The target is a DUF4138 domain-containing protein from Salegentibacter.

Target sequence: MKTLCQIFIFTPFFLLGQEVYYSPFTETYPNIYRSEFEKINRRIVFEPNDVTIVTETQHGKDIEILNIRETRYMDDRLIILCQNRSKRKITIALPEEHEELLYIDYYYRSPTTNKKIQLRFHIEEMRLDPDEPIKTGNI

Starting nanobody, numbered sequentially: QVQLVESGGGLVRTGGSLRLSCAASGSLSKRSVFKWYRQAPGLQREWIATIYTSTRIDYASSVEGRFTGSRENEETVYLYLNNLEPEDTAVYYCEVLDLRKAALYWGQGTQVTVSS

Folding the sequences together gives this model.
């Protein structure tokens, strides 16, 4: 009898359905002097096999589809290892919270400097309140 | 427009403690994020802490263990400065990001001076 704990099934919350988050601000690291906030409207869509990031730009919507390769639970964080269409490695990290998601971290390596870059998508509170519609955008 | 007012700075000896306050003059949404920064003369502004909720607070490694943030309500946060050293001398600023309104506000700062 034994190690039933060995059957830890890494079931990301999103494998049960689609989740959509809205982010009106992005913070970029590494700038240790001042975190730079940019007003950038994004929708982050979690699905069983993909994370889709829709960014509103002055030229329309930019869509990045990240294929989920592996999910890890570490400490208080959910870590999602992804590849984009160009086969570049993208890591998504979020704090594991019972109530509301505060932010989504996006890690990549700069193609020009090869430095590790962290973006933090600050999440607007999204609620399924019958009296307040959720902005799911044009999805 | 919301104004942030920092207070609680002053002159303190090495090893001393202070409590800084940051209060918004108007209503903020339920989803607002406060940040503390400091800027010493001749240096660039340094991030100190980010206060998301009463229980979720991130700190810069330079101050972790000595400084503690807290959030009283949607409009008021504190920064407790302990075991102060002369290197902690700076103007301390707060900043708030109101995610619902997509608005960013800054305070004018409060001076902290740590004497030897």
């Amino acid at each position: 009898m034994k190690t039933l704990c060995q059957i830890f099934i890494f079931t990301p919350f999103f494998l049960l359905g689609q989740e959509v988050y809205y982010s009106p601000f992005t913070e970029t690291y590494p700038n240790i002097y001042r975190s730079e906030f940019e007003k950038i409207n994004r929708r982050i869509v979690f699905e069983p096999n993909d994370v889709t990031i829709v960014t509103e730009t002055q030229h329309g919507k930019d869509i990045e589809i990240l294929n989920i390769r592996e999910t890890r639970y570490m400490d208080d964080r959910l870590i999602i290892l992804c590849q984009n269409r160009s086969k570049r490695k993208i890591t998504i990290a979020l704090p594991e919270e019972h109530e509301e998601l505060l932010y989504i971290d996006y890690y990549y390596r700069s193609p020009t400097t090869n430095k590790k870059i962290q973006l933090r998508f600050h999440i607007e509170e999204m609620r399924l309140d019958p009296d307040e519609p959720i902005k799911t955008g044009n999805i | 427009q919301v104004q942030l007012v920092e207070s609680g700075g002053g002159l303190v000896r090495t090893g001393g403690s202070l409590r800084l306050s940051c209060a918004a003059s108007g209503s903020l949404s339920k989803r607002s994020v406060f940040k503390w920064y400091r800027q010493a003369p001749g240096l660039q502004r340094e991030w100190i802490a980010t206060i998301y909720t009463s229980t979720r607070i991130d700190y810069a490694s330079s101050v972790e263990g000595r400084f503690t943030g807290s959030r009283e309500n949607e409009e008021t946060v504190y920064l407790y400065l302990n075991n102060l050293e002369p290197e902690d001398t700076a103007v301390y600023y707060c900043e708030v990001l109101d995610l619902r309104k997509a608005a960013l506000y800054w305070g004018q700062g409060t001076q902290v001076t740590v004497s030897s």

All structures and outcomes here are computed, not measured.

## Trial 1

The binder receives Lys30Asn, Asp58Arg, Asp98Gly and Leu99Pro. Lys30 has no steady partner, Asp58 salt-bridges target Arg120, Asp98 grazes target Phe25, and Leu99 rests against target Pro24, Phe25, His122 and Glu124.

Relative to the starting baseline, these swaps are predicted to be very detrimental to binding. No reliable pose emerges. Arg58 may repel target Arg120, while proline may distort CDR3.

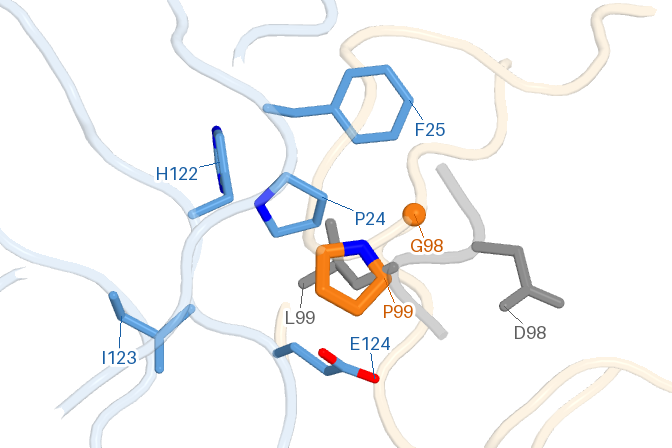
Leu99Pro and Asp98Gly overlaid on the earlier pose near target Pro24, Phe25 and His122, with old side chains gray, new ones orange and target residues blue. In every panel, a dashed line is a polar contact in that particular model; the text goes by what most predictions agree on, which may be fewer bonds.

## Trial 2

This trial combines Lys30Ile, Thr53Asp, Leu99His and Ala102Tyr. Besides revisiting positions 30 and 99, it replaces Thr53, which touches target Leu102, and Ala102, which contacts target Phe25 and hydrogen-bonds through its backbone to target Lys39.

Should these swaps be adopted, the predicted hold is far weaker. The pose is uncertain. Aspartate and histidine may suit these largely nonpolar contacts poorly, and tyrosine may overfill alanine's space.

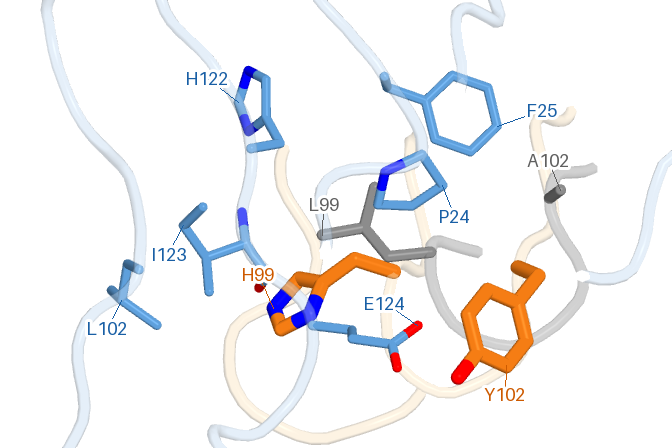
Leu99His and Ala102Tyr near target Pro24, Phe25 and His122.

## Trial 3

Lys30Arg, Thr53Leu and Leu99Phe alter the unpartnered lysine, the contact with target Leu102, and the leucine beside target Phe25.

So edited, the binder is expected to bind far less strongly. It cannot be placed reliably. The bulkier residues at 53 and 99 may crowd the interface, though neither is tested alone.

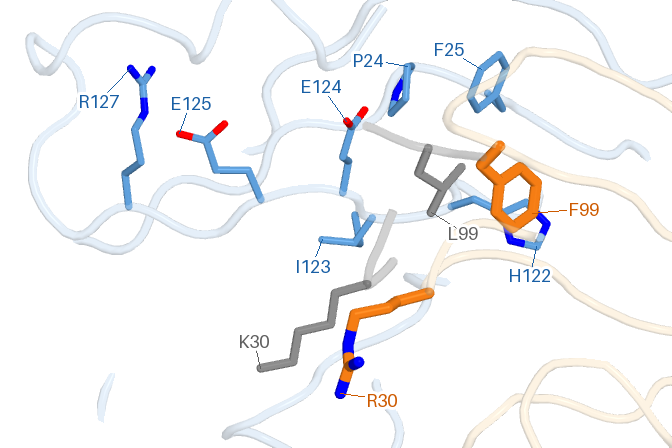
Leu99Phe and Lys30Arg near target Phe25, His122 and Glu124.

## Trial 4

The swaps are Tyr52Leu and Leu97Lys. In CDR2, Tyr52 lies against target Leu102, Tyr103 and His122 and hydrogen-bonds to target Arg120. In CDR3, Leu97 touches target Phe25 and Phe37.

The prediction for this pair is much looser binding, with no dependable pose. Leucine lacks tyrosine's ring and hydroxyl, and lysine probably brings an unwelcome charge to an aromatic patch.

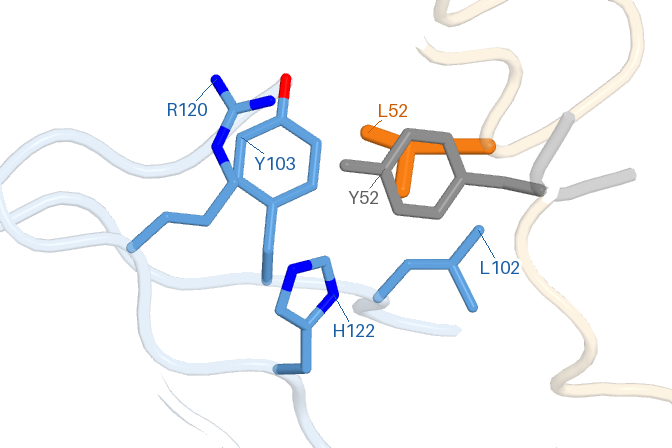
Tyr52Leu near target Leu102, Tyr103, Arg120 and His122.

## Trial 5

Tyr52Trp joins Arg56Val, Asp58Ser and Glu95Asp. Like Tyr52, Arg56 touches target Leu102 and Tyr103, hydrogen-bonding to the latter. Asp58 and Glu95 pair with target Arg120 and Arg34, respectively.

This set is predicted to be detrimental to binding. Its pose is unresolved. Removing both the hydroxyl at 52 and the charge at 58 may leave target Arg120 poorly partnered.

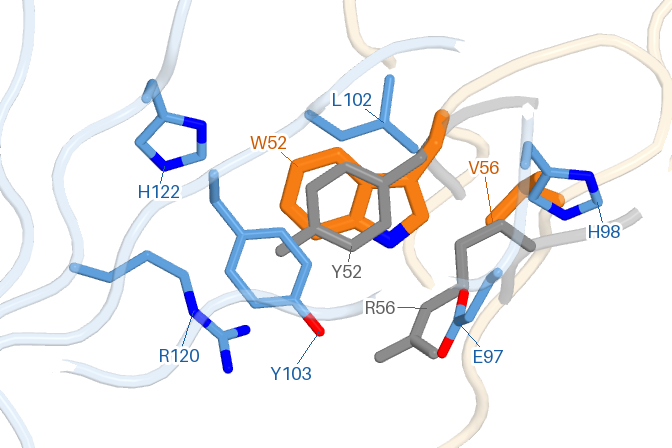
Tyr52Trp and Arg56Val near target Leu102, Tyr103 and Arg120.

## Trial 6

Asp58Glu lengthens the partner of target Arg120, and Leu104Ile reshapes a CDR3 residue without steady target contact.

With these swaps, the target is expected to be held more tightly, and both enter the baseline. Glu58 keeps the salt bridge and adds a hydrogen bond to target Tyr103, plausibly through its longer reach. Ile104 meets target Phe25. These gains apparently outweigh lost packing of Arg56 with target Tyr103 and Leu99 with target Glu124.

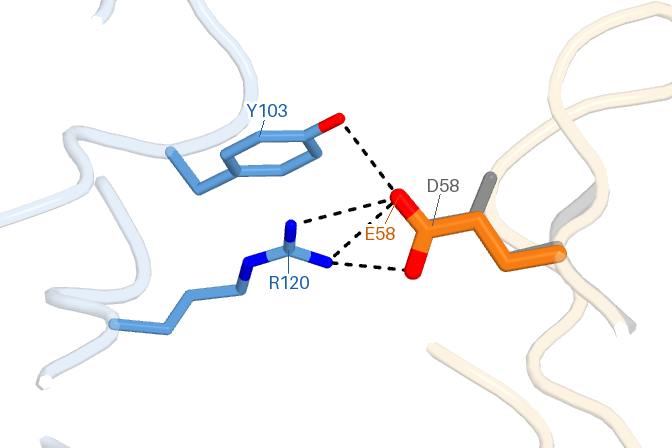
Asp58Glu beside target Tyr103 and Arg120.

## Trial 7

The swaps are Arg31Tyr and Val33Leu, in CDR1. Arg31 salt-bridges target Glu100 and Glu125 and hydrogen-bonds to the target backbone at Leu101 and Ile123. Val33 brushes target His122.

The edited binder is predicted to bind less strongly. Leu33 settles against target His122, but Tyr31 only skims target Glu100 and Glu124. Better packing probably cannot replace a positive charge at this acidic patch.

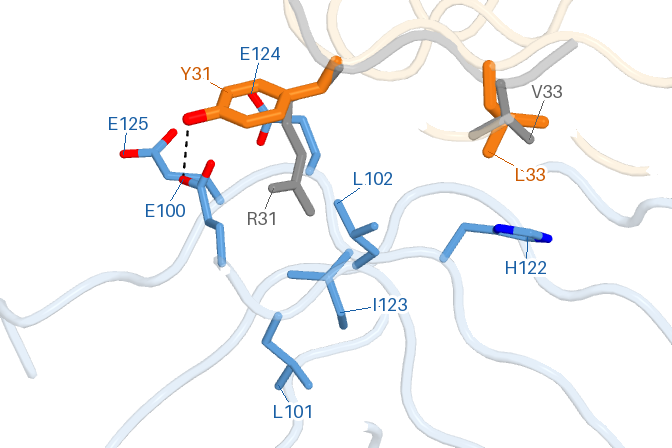
Arg31Tyr and Val33Leu near target Glu100, His122 and Glu125.

## Trial 8

Tyr52Trp, Arg56Ser, Glu58Gln and Ala103Ile come together. The old CDR2 residues engage target Leu102, Tyr103 and Arg120, with Arg56 also salt-bridging target Glu97. Ala103 grazes target Phe25.

Here the prediction is much looser binding, without a trustworthy pose. As in trial 5, target Arg120 loses its acidic partner and position 56 shrinks, and either could matter.

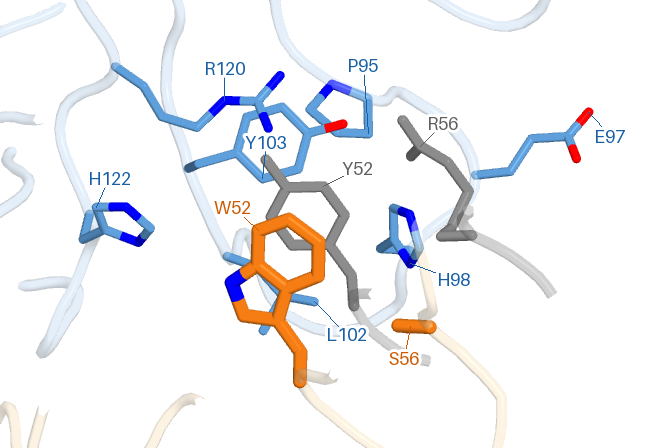
Tyr52Trp and Arg56Ser near target Glu97, Leu102, Tyr103 and Arg120.

## Trial 9

The swaps are Arg31Lys, Arg56Phe and Leu99Ile. Arg31 faces the target's acidic patch, Arg56 contacts target Glu97, Leu102 and Tyr103, and Leu99 now touches target Phe25 and His122.

The combination is predicted to benefit binding and becomes the baseline. Lys31 retains the links to target Glu100 and the Ile123 backbone. Phe56 lies against target Pro95, Leu102 and Tyr103, while Ile99 adds target Pro24. Nonpolar packing apparently compensates for the polar bonds surrendered.

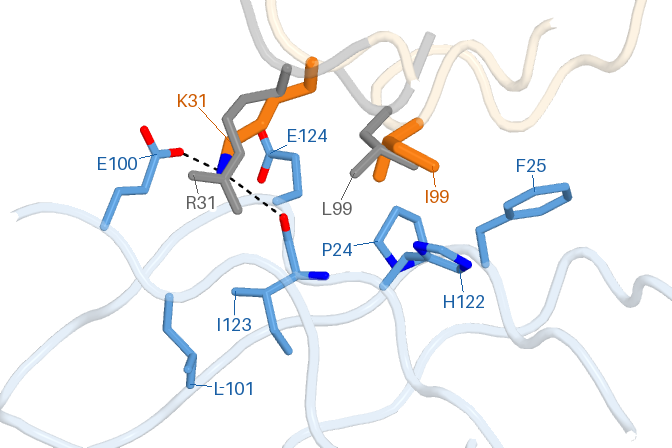
Arg31Lys and Leu99Ile near target Pro24, Phe25, Glu100 and Ile123.

## Trial 10

Leu97Tyr and Ile99Leu alter neighboring contacts. Leu97 touches target Phe25 and Phe37, and Ile99 touches target Pro24, Phe25 and His122.

Should both be adopted, the modelled hold is far weaker. Tyr97 keeps only target Phe37, Leu99 trades target His122 for Glu124, and Phe56 loses target Pro95. Since earlier baselines tolerate Leu99, the oversized tyrosine is the likelier cause.

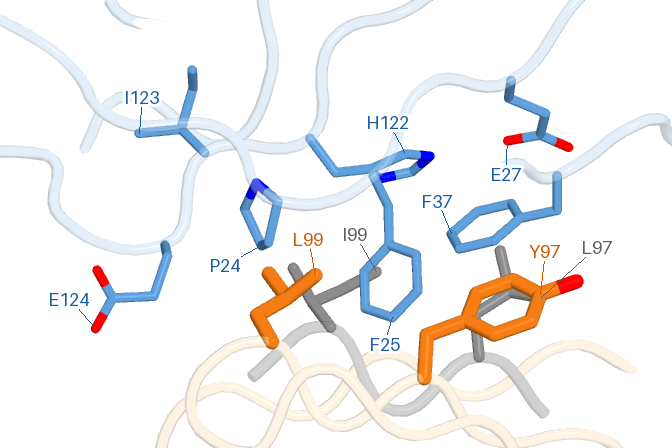
Ile99Leu and Leu97Tyr near target Phe25, Phe37 and His122.

## Trial 11

Glu58Trp and Glu95Ala replace acidic residues. Glu58 salt-bridges target Arg120 and hydrogen-bonds to target Asn31 and Tyr103. Glu95 now only brushes target Phe37.

This variant is expected to bind far less strongly, and its placement is uncertain. Position 58 probably matters more, because tryptophan cannot reproduce the carboxylate's polar network.

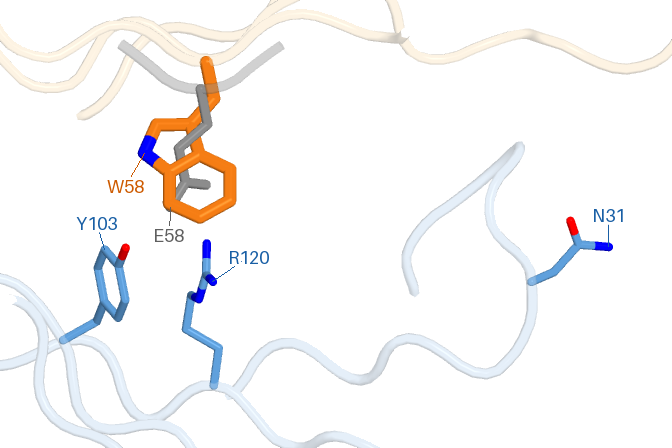
Glu58Trp near target Asn31, Tyr103 and Arg120.

## Trial 12

The swaps are Lys31Ile and Thr50Gln. Lys31 bonds to target Glu100 and the Ile123 backbone, while Thr50 hydrogen-bonds to target Asn31.

For this pair, looser binding is predicted. Ile31 merely rests against target Glu124, and Gln50 exchanges the hydrogen bond for glancing contacts. Together with trial 7, this suggests that position 31 needs a positive charge.

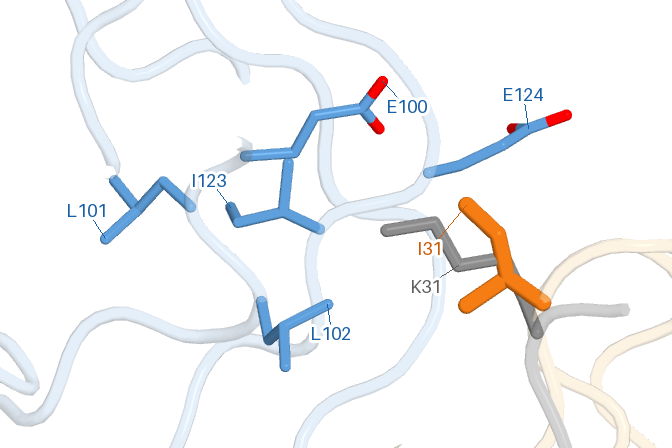
Lys31Ile near target Glu100, Ile123 and Glu124.

## Trial 13

Leu28Ile, Lys30Arg and Ser32Asp in CDR1 accompany Lys101Gln in CDR3. None of the old residues contacts the target steadily.

These swaps are predicted to benefit binding and join the baseline. Arg30 salt-bridges target Glu100, the likeliest source of the gain. Ile28 and Asp32 remain unpartnered, Gln101 grazes target Lys39, and Ile99 loses target Phe25. Trial 3's result therefore probably reflects the swaps accompanying Lys30Arg there.

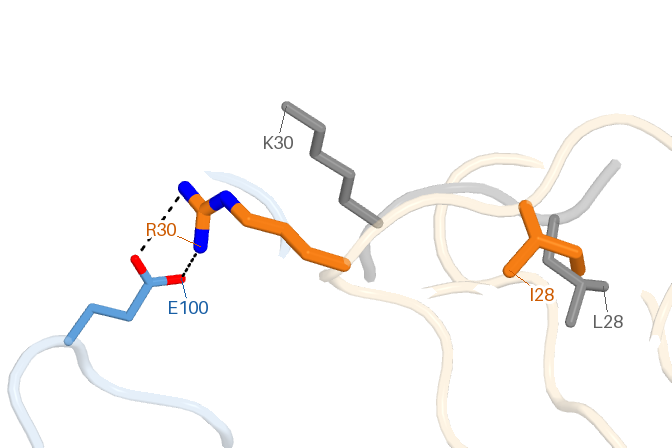
Lys30Arg and Leu28Ile with target Glu100.

## Trial 14

The swaps are Val33Pro, Glu95Gln, Asp98Leu and Ala103Glu. Val33 brushes target His122, Glu95 now lacks a steady partner, and Asp98 and Ala103 graze target Phe25.

With this set, a tighter hold is predicted, and it becomes the baseline. Pro33 makes no steady contact, and the others touch the target only lightly. Ile99 regains target Phe25, perhaps through altered loop shape, but the contacts do not clearly explain the gain.

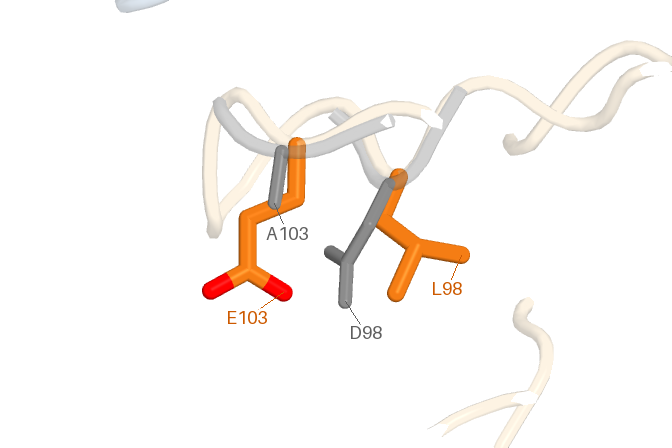
Asp98Leu and Ala103Glu, with no target residue close enough to draw.

## Trial 15

Lys31Arg, Phe56Lys, Ile99Val and Ala102Asp come together. Lys31 pairs with target Glu100, and Phe56 covers target Pro95, His98, Leu102 and Tyr103. Ile99 touches target Pro24, Phe25 and His122, and Ala102 touches target Phe25 and Lys39.

The edited binder is expected to bind far less strongly, with no reliable pose. Earlier baselines tolerate Arg31, so reduced packing at 56 and 99, or a charge beside target Phe25, seems more likely responsible.

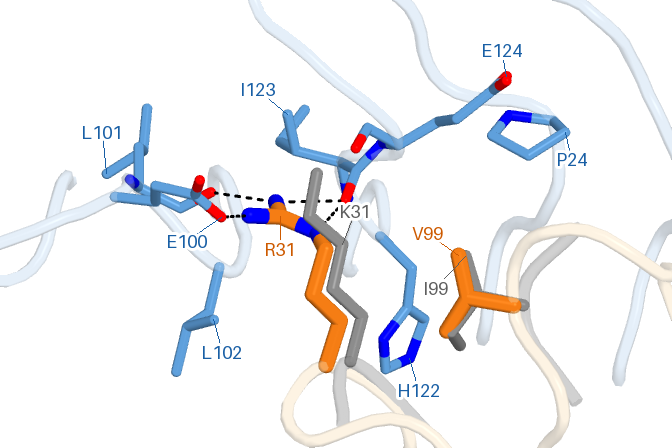
Lys31Arg and Ile99Val near target Pro24, Glu100 and His122.

## Trial 16

Lys35Arg, Ala102Arg and Glu103Arg each introduce arginine. Lys35 salt-bridges target Glu27, Ala102 touches target Phe25 and Lys39, and Glu103 grazes target Phe25.

The prediction is much looser binding. Arg35 keeps the salt bridge and adds target Phe37, while Arg103 still only grazes. Arg102 reaches target Pro24 and the Lys39 backbone, but Ile99 loses target Phe25. Crowding or positive charge near target Lys39 may outweigh the added contacts.

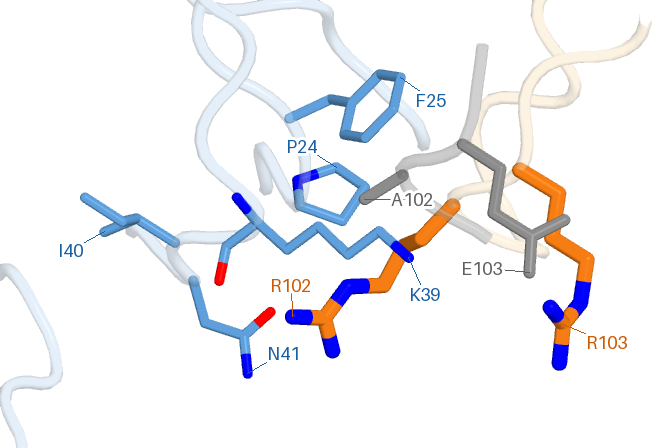
Ala102Arg and Glu103Arg near target Pro24, Phe25 and Lys39.

## What the predictions favor

The best design carries the swaps from trials 6, 9, 13 and 14. It is predicted to bind far better than the start, with a confidently modelled interface.

Final sequence: QVQLVESGGGLVRTGGSLRLSCAASGSISRKDPFKWYRQAPGLQREWIATIYTSTFIEYASSVEGRFTGSRENEETVYLYLNNLEPEDTAVYYCQVLLIRQAEIYWGQGTQVTVSS

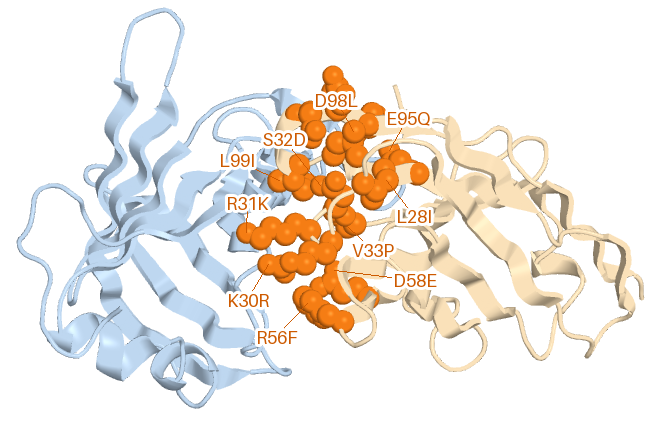
The final complex, with the target pale blue, the binder pale orange and side chains differing from the start as orange spheres.

The predictions favor complementary charges: binder Arg30 and Lys31 at target Glu100, Lys35 at target Glu27, Arg100 at target Glu124, and Glu58 at target Arg120. They favor aromatic binder residues, Tyr52 and Phe56, against target Leu102 and Tyr103. Around target Phe25, they favor aliphatic side chains at binder positions 97, 99 and 104, with a small alanine at 102. Framework Gln44 and Glu46 complete the interface against target Tyr33.

They disfavor removing the binder's positive charge at 31 or negative charge at 58, replacing Tyr52, and placing rings or charges at 97, 99 or 102. Because every trial combines swaps, these preferences remain inferences.